# Side-chain requirements of a minibinder for prefoldin subunit 4

The target was prefoldin subunit 4 from Endopterygota, a component of the prefoldin co-chaperone. Its binding site comprised one face of a helix, a short strand near the C-terminus and the adjoining loops.

Target sequence: MSSKSDTKNKGTFQPDSDVHITIDDQMKINKFANYNAKVEDLKEELKIKQNELKNLEEAGDEIELLDDDTLIPFLIGEVFMSHDLSRTQELLVEAKEKKKQEIENIQKLSKDIQDKMGELKAHLYGRFGSNIYLENDE

Starting design, a 69-residue minibinder: SNSRRVFEVQAITKDGKVITIRIDDDEDGMTEEEAIRRAKRILRDEYGIDADDDDADSNVQIIVIQEDQ

Backbone model:
Amino acid sequence: MSSKSDTKNKGTFQPDSDVHITIDDQMKINKFANYNAKVEDLKEELKIKQNELKNLEEAGDEIELLDDDTLIPFLIGEVFMSHDLSRTQELLVEAKEKKKQEIENIQKLSKDIQDKMGELKAHLYGRFGSNIYLENDE
Amino acid sequence: SNSRRVFEVQAITKDGKVITIRIDDDEDGMTEEEAIRRAKRILRDEYGIDADDDDADSNVQIIVIQEDQ
Repeated sequence: MSSKSDTKNKGTFQPDSDVHITIDDQMKINKFANYNAKVEDLKEELKIKQNELKNLEEAGDEIELLDDDTLIPFLIGEVFMSHDLSRTQELLVEAKEKKKQEIENIQKLSKDIQDKMGELKAHLYGRFGSNIYLENDE
Repeated sequence: SNSRRVFEVQAITKDGKVITIRIDDDEDGMTEEEAIRRAKRILRDEYGIDADDDDADSNVQIIVIQEDQ
């Protein structure tokens, strides 16, 4: 609902002088903020998973230098189990593939949310131009 | 710009609460960054919210909308 104009009618045209935040604009602002918070959470989770994958890759490199009959403790859940080199390598491949899938899923979800944020941002900038600023926390 | 400006600063918390603070630019030249600093001071002093705290529970999204008067 637009408010009554207080502008005197002098025959002067003044377009776009009464920009205000509508309910739809506020909903998009709130949605953008919610998506941004979710992206930050996903970014943190992704960093943790990428470090875990890096650690698995380094472990795989280290055990390639061992004799085939070396017994290697391997963590399954919260229990260490000793395995020969061949079985340990098999378990590492499985663990790395699982971690890669988790990373891919996080990346896909993050990209989907970022695309939706881009649409919201484009709409908000279309409505407000340079009069809107969205602070990034880095 | 020579026009008098008002900055509407919204702080949106992770649980979805919106706190709106209006900062008048009485002199030409206040930046969005200065308006944000003033709004963050008000958030801390009057609402107990430290927007610069890196703790995850205190994160807020800051949005600034500039209005010409």

All structures and outcomes described here were predicted computationally, and none was measured in a laboratory.

In the starting complex, the binder's third strand paired with target residues Asn131 to Glu135. Its first strand faced the target helix around Ile29 and Ala33, and its own helix reached target Tyr133 and Glu135. Each candidate carried one binder mutation and was compared with its parent, the working design, meaning the best design up to that point.

## 1. Glu32Val

Glu32, in the binder helix, only grazed target Ser130 and Tyr133. The Glu32Val variant, built from the starting design, was predicted to be the stronger binder and became the working design. Val32 packed against Tyr133, and binder Gln66 gained a hydrogen bond to the Ser130 backbone. A nonpolar side chain probably suited the aromatic ring better than a carboxylate did.

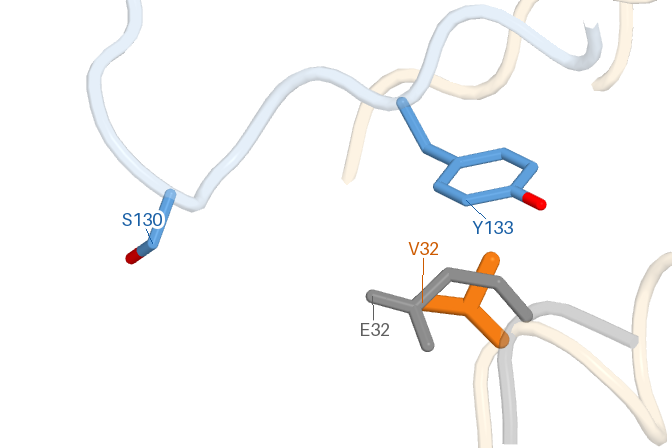
Glu32Val beside target Ser130 and Tyr133, with the old side chain in gray, the new one in orange and target residues in blue. Each close-up shows one of several predicted models, with close polar atoms joined by dashes; some don't hold up in repeat predictions, and the text doesn't count them.

## 2. Asp57Ile

Asp57 lay in a binder loop and had no consistent contact with the target. Predicted binding of the Asp57Ile variant was far weaker than that of the working design, and the mutation was dropped. The binder could not be placed reliably. Target contacts did not explain this, although isoleucine may have disturbed the loop leading into the third strand.

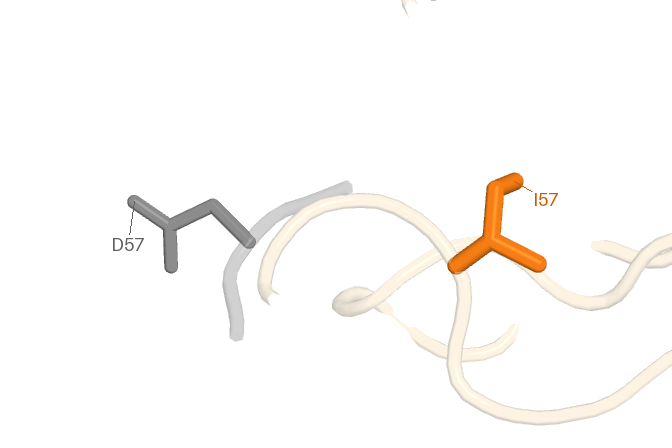
Asp57Ile overlaid on the earlier pose, with no target residue near enough to draw.

## 3. Ile65Tyr

Ile65, on the binder's third strand, sat among target Ile21, Phe128 and Ile132. Computed affinity after Ile65Tyr turned out much lower, so isoleucine was retained. Tyr65 still touched Ile21 and Phe128, but exchanged Ile132 for target Asn131 and hydrogen-bonded to the backbone of target Val19. The hydroxyl's need for a polar partner may have drawn the ring out of its hydrophobic seat.

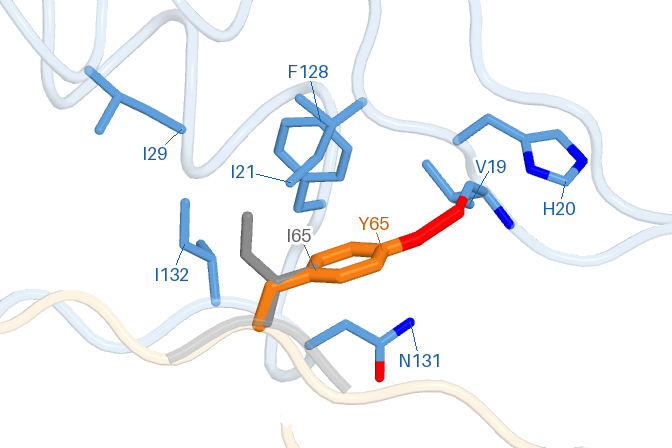
Ile65Tyr among target Val19, Ile21, Phe128, Asn131 and Ile132.

## 4. Ile65Phe

Ile65Phe replaced the same isoleucine, which contacted target Ile21, Phe128 and Ile132. Relative to the working design, it made the modelled interaction neither stronger nor weaker and was not adopted. Phe65 kept those partners and added target Ile29. The pose shifted, bringing binder Glu67 against the like-charged target Asp18 and parting binder Lys14 from target Ala37. A ring was evidently tolerated, which implicated the hydroxyl in the tyrosine result.

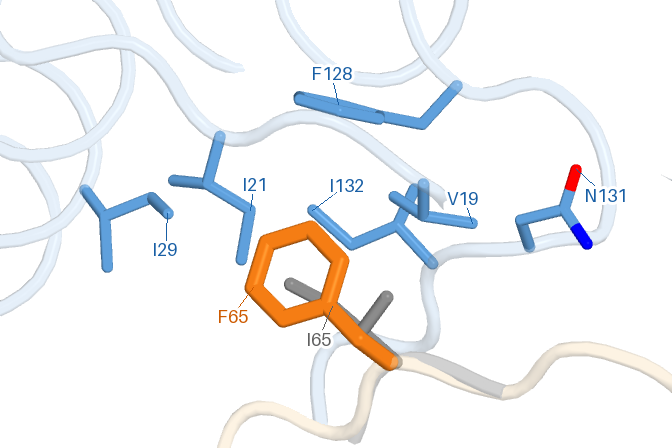
Ile65Phe, overlaid in the new pose, with target Ile21, Ile29, Phe128 and Ile132.

## 5. Ile12Lys

Ile12, on the binder's first strand, rested against Ile29 and Ala33 of the target helix. Ile12Lys was predicted to make the design bind far worse and was rejected. No well-defined complex emerged, plausibly because this nonpolar patch offered nothing to offset the burial of a charge.

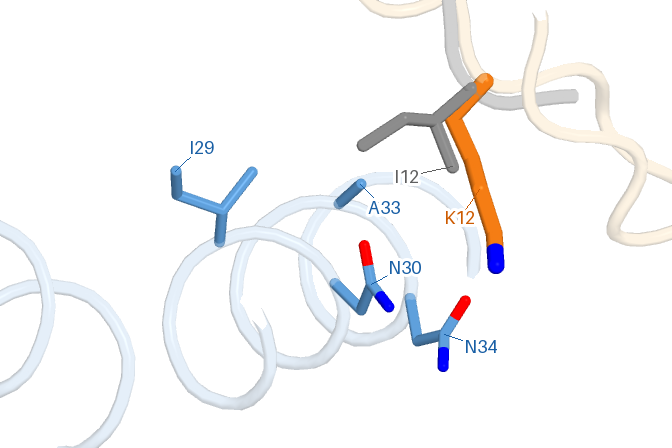
Ile12Lys overlaid on the earlier pose, facing target Ile29, Asn30, Ala33 and Asn34.

## 6. Ile65Pro

Ile65Pro put proline where the binder's third strand met target Ile21, Phe128 and Ile132. Versus the working design, this variant was expected to be much the weaker binder, and it was discarded. Its position on the target was uncertain. Proline lacks an amide hydrogen and restricts the backbone, so it probably distorted the pairing strand.

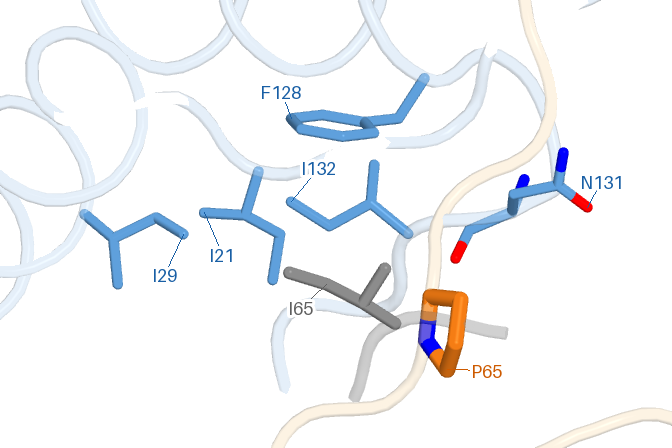
Ile65Pro overlaid on the earlier pose, near target Ile21, Phe128 and Ile132.

## 7. Val64Ser

Val64, on the binder's third strand, shared backbone hydrogen bonding with target Tyr133 and also packed against it. Built from the working design, the Val64Ser variant was by far the weaker binder in the prediction and was set aside. It had no dependable binding mode. Polar serine may have upset the nonpolar surroundings that held the strand in place.

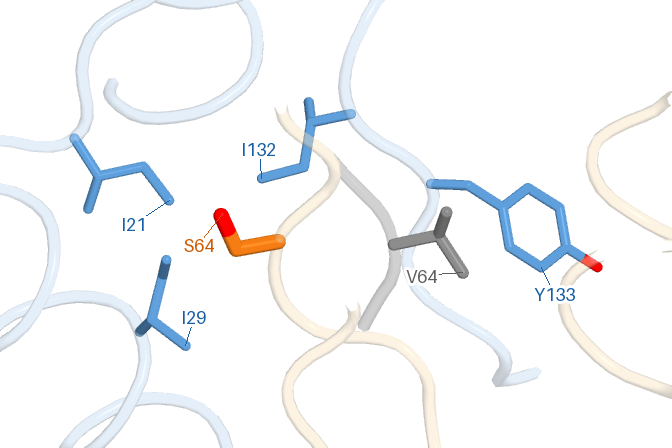
Val64Ser overlaid on the earlier pose, with target Ile132 and Tyr133.

## 8. Val64Phe

Val64Phe enlarged the same binder residue opposite target Tyr133. The candidate's modelled binding was far weaker than that of the working design, and valine stayed. No trustworthy arrangement of the chains was obtained. The ring was possibly too bulky for a region where binder Val32 and Ile36 already met Tyr133.

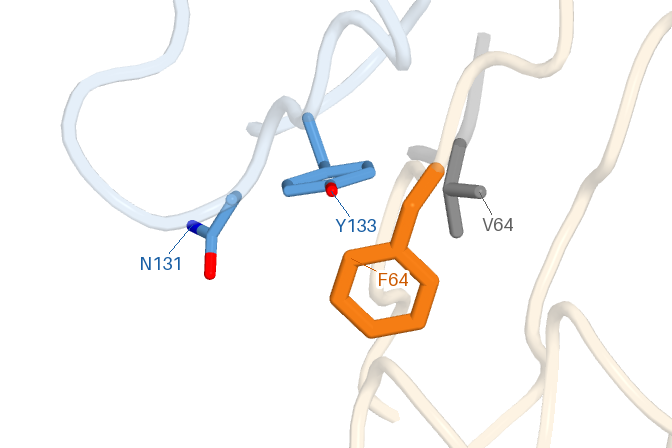
Val64Phe overlaid on the earlier pose, beside target Asn131 and Tyr133.

## 9. Ile62Ser

Ile62, on the binder's third strand, lay against target Glu135, and their backbones were hydrogen-bonded. Predicted affinity following Ile62Ser turned out far lower, and the mutation was not kept. The candidate could not be positioned with confidence. Losing a β-branched, hydrophobic side chain probably cost both packing and strand stability.

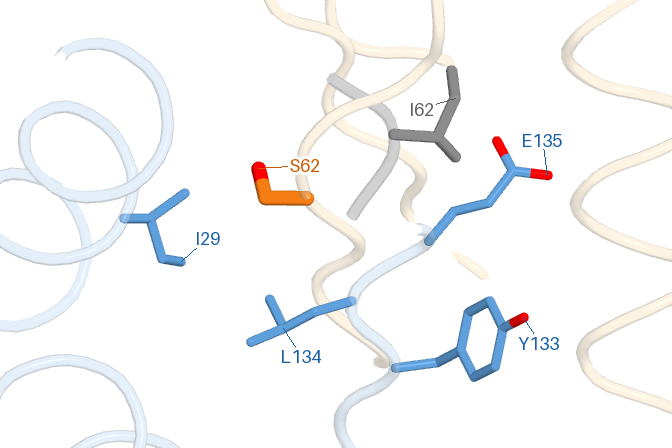
Ile62Ser overlaid on the earlier pose, along target Tyr133, Leu134 and Glu135.

## 10. Glu8Lys

Glu8, on the binder's first strand, made only marginal contact with target Ile21. Glu8Lys left the computed interaction about as strong as in the working design and was not carried forward. Although the pose shifted, Lys8 likewise only brushed Ile21, suggesting that charge mattered little at this peripheral position.

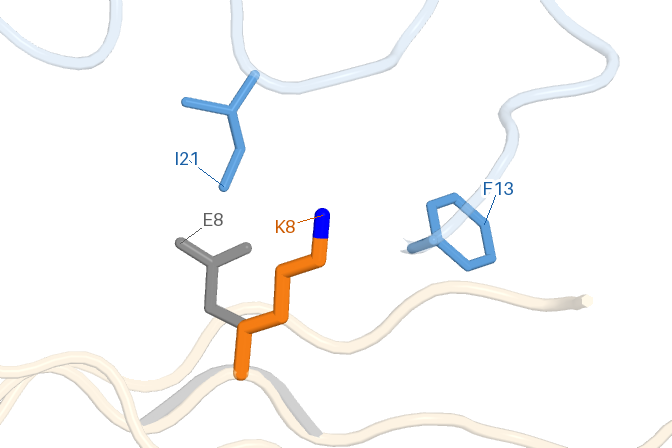
Glu8Lys, overlaid in the new pose, with target Phe13 and Ile21.

## 11. Gln66Tyr

Gln66, on the binder's third strand, paired through its backbone with target Asn131, packed against it and hydrogen-bonded to the backbone of target Ser130. Gln66Tyr made the design bind worse in the prediction, so glutamine was retained. Tyr66 preserved all these contacts, which therefore did not explain the loss. A flexible amide may simply have fitted this polar loop better than a rigid ring.

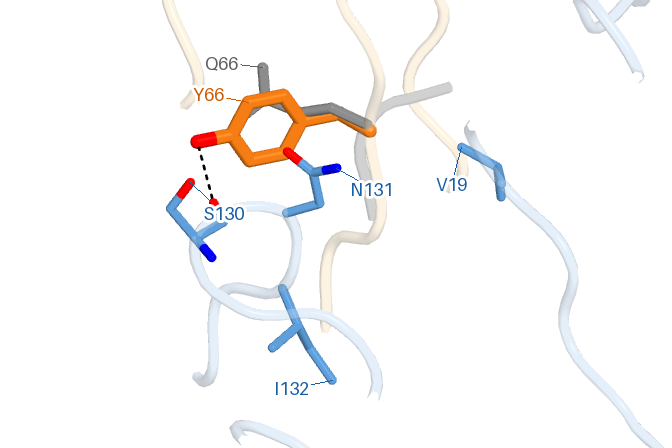
Gln66Tyr, overlaid in the new pose, with target Val19, Ser130, Asn131 and Ile132.

## 12. Ile63Leu

Ile63 projected from the binder's third strand toward target Ile29, Ile132 and Leu134. Versus the working design, the Ile63Leu variant was expected to be the weaker binder and was dropped. Leu63 had the same neighbours, but the pose moved and binder Gln66 lost its hydrogen bond to target Ser130. Because the two residues are isomers, side-chain shape was the likely cause.

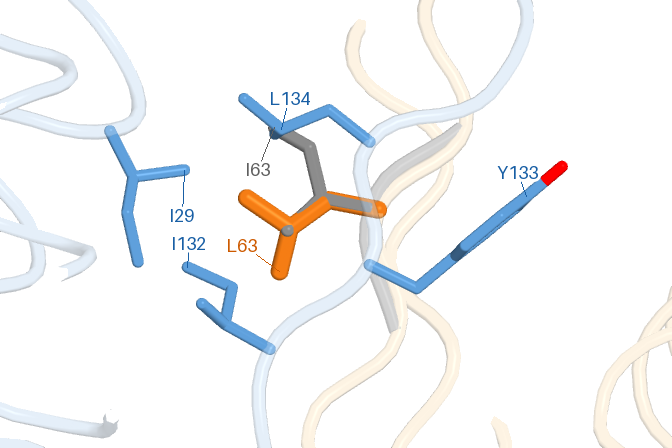
Ile63Leu, overlaid in the new pose, among target Ile29, Ile132, Tyr133 and Leu134.

## 13. Ile63Lys

Ile63Lys introduced a charge where the binder touched target Ile29, Ile132 and Leu134. The variant, derived from the working design, was predicted to be a much weaker binder and was rejected. No credible complex was found, consistent with the cost of burying an ammonium group among aliphatic side chains.

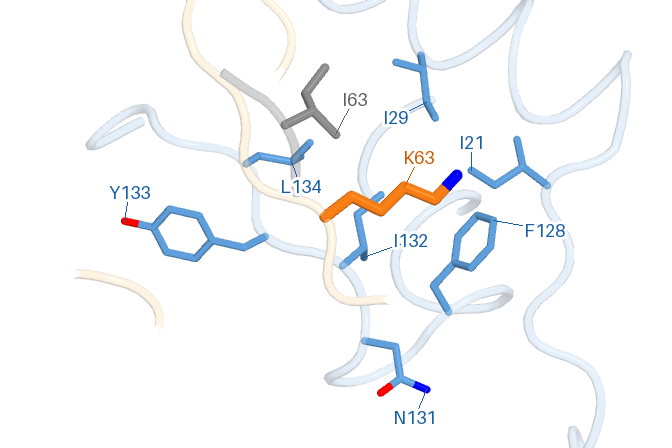
Ile63Lys overlaid on the earlier pose, near target Ile29, Ile132 and Leu134.

## 14. Gln10Phe

Gln10, on the binder's first strand, hydrogen-bonded to target Gln26. Computed binding of the Gln10Phe variant was stronger than that of the working design, which it replaced. Phe10 gave up the hydrogen bond and lay against target Ile21 and Ile29.

Nearby, binder Glu8 settled against Ile21, and binder Ile12 moved from Ile29 to target Phe32. Binder Lys14 met target Glu40, losing its contact with target Ala37 and its salt bridge to target Asp41. The added hydrophobic burial probably outweighed the lost polar interactions.

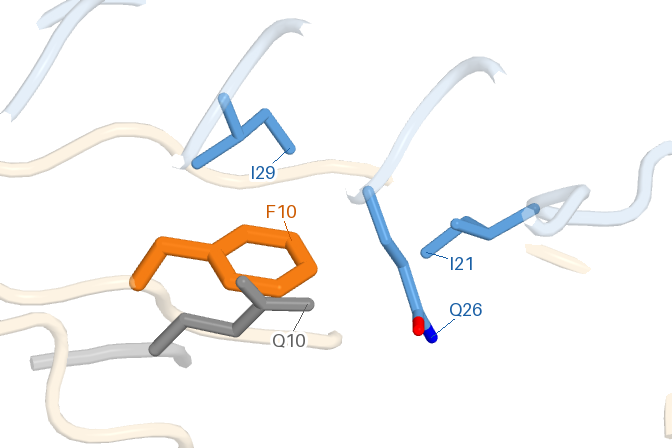
Gln10Phe with target Ile21, Gln26 and Ile29.

## 15. Val64Ala

In the new working design, binder Val64 engaged target Tyr133 through backbone hydrogen bonding alone. Modelled affinity following Val64Ala turned out essentially unchanged, and valine was kept. Ala64 maintained the pairing, while the backbone of binder Val60 gained a hydrogen bond to target Asn136 and binder Gln61 touched target Phe32. The position seemed to favor a small nonpolar residue, although serine and phenylalanine had been tested before Gln10Phe was present.

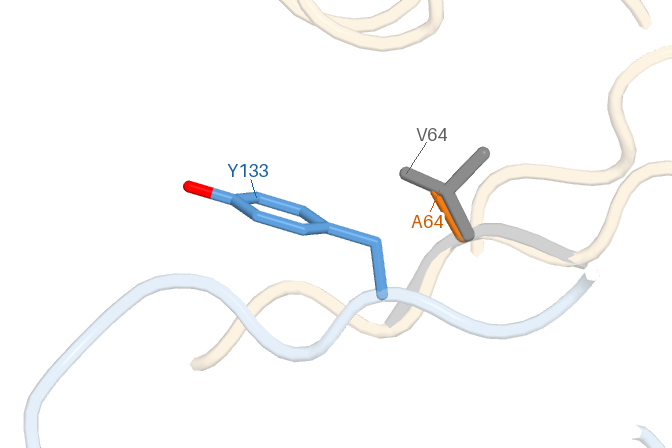
Val64Ala opposite target Tyr133.

## 16. Ile12Leu

Binder Ile12 now contacted Phe32 and Ala33 of the target helix. Relative to the working design, Ile12Leu made the predicted interaction neither stronger nor weaker and was not adopted. Leu12 covered the same residues, suggesting that nonpolar character mattered more here than branching.

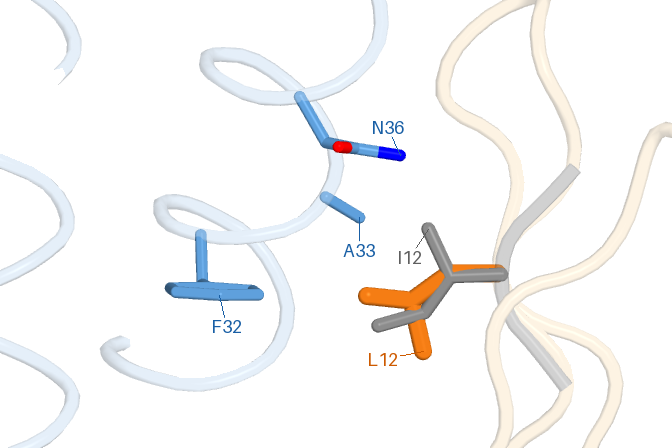
Ile12Leu facing target Phe32, Ala33 and Asn36.

## 17. Ile62Ser

Ile62Ser was tested again, now alongside binder Phe10, with Ile62 still paired with and packed against target Glu135. The mutation was predicted to make the design bind far worse and was discarded. The binding mode was again unresolved, so the added packing on the first strand apparently could not compensate for a weakened third strand.

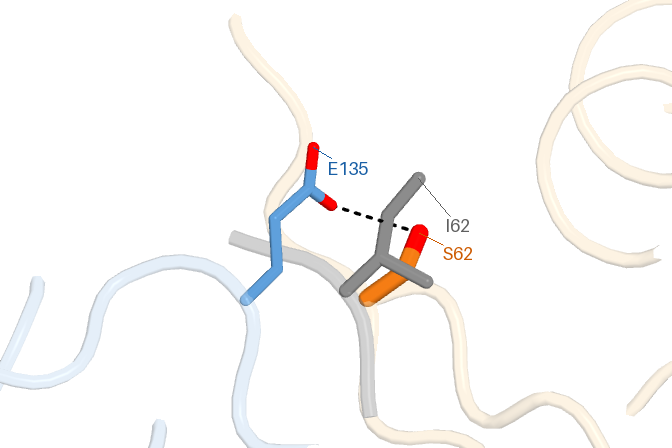
Ile62Ser beside target Glu135.

## The best design and what the target favors

The best design combined Glu32Val and Gln10Phe. It was predicted to bind far better than the starting design, and its interface was modelled with confidence.

Final sequence: SNSRRVFEVFAITKDGKVITIRIDDDEDGMTVEEAIRRAKRILRDEYGIDADDDDADSNVQIIVIQEDQ

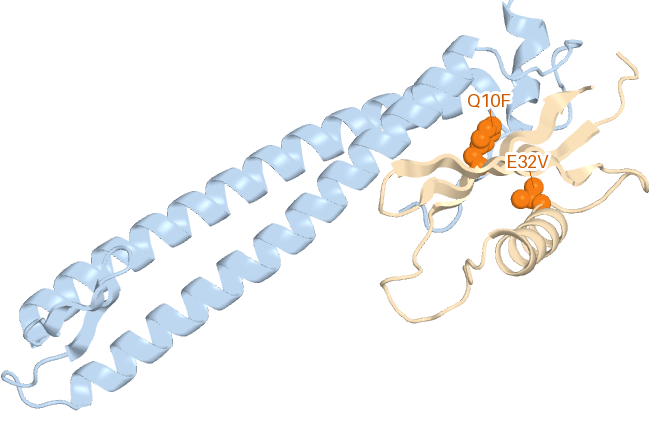
The final complex, with the target in pale blue, the binder in pale orange and side chains that differ from the start as orange spheres.

The predictions favored a binder that extended the target's short strand, with the backbones of binder residues 62, 64 and 66 bonded to target Glu135, Tyr133 and Asn131, respectively. Along this binder strand they favored isoleucine at 62 and 63, valine or alanine at 64, isoleucine or phenylalanine at 65, and glutamine over tyrosine at 66.

Around the strand they favored nonpolar cover: phenylalanine at binder position 10 over target Ile21 and Ile29, isoleucine or leucine at 12 against target Phe32 and Ala33, and valine at 32 on target Tyr133. Either charge was acceptable at binder position 8.

The predictions disfavored lysine at binder positions 12 and 63, leucine at 63, serine at 62 and 64, a bulky ring at 64, and tyrosine or proline at 65. They also disfavored replacing the binder's loop residue Asp57 with isoleucine, even though it made no lasting contact with the target.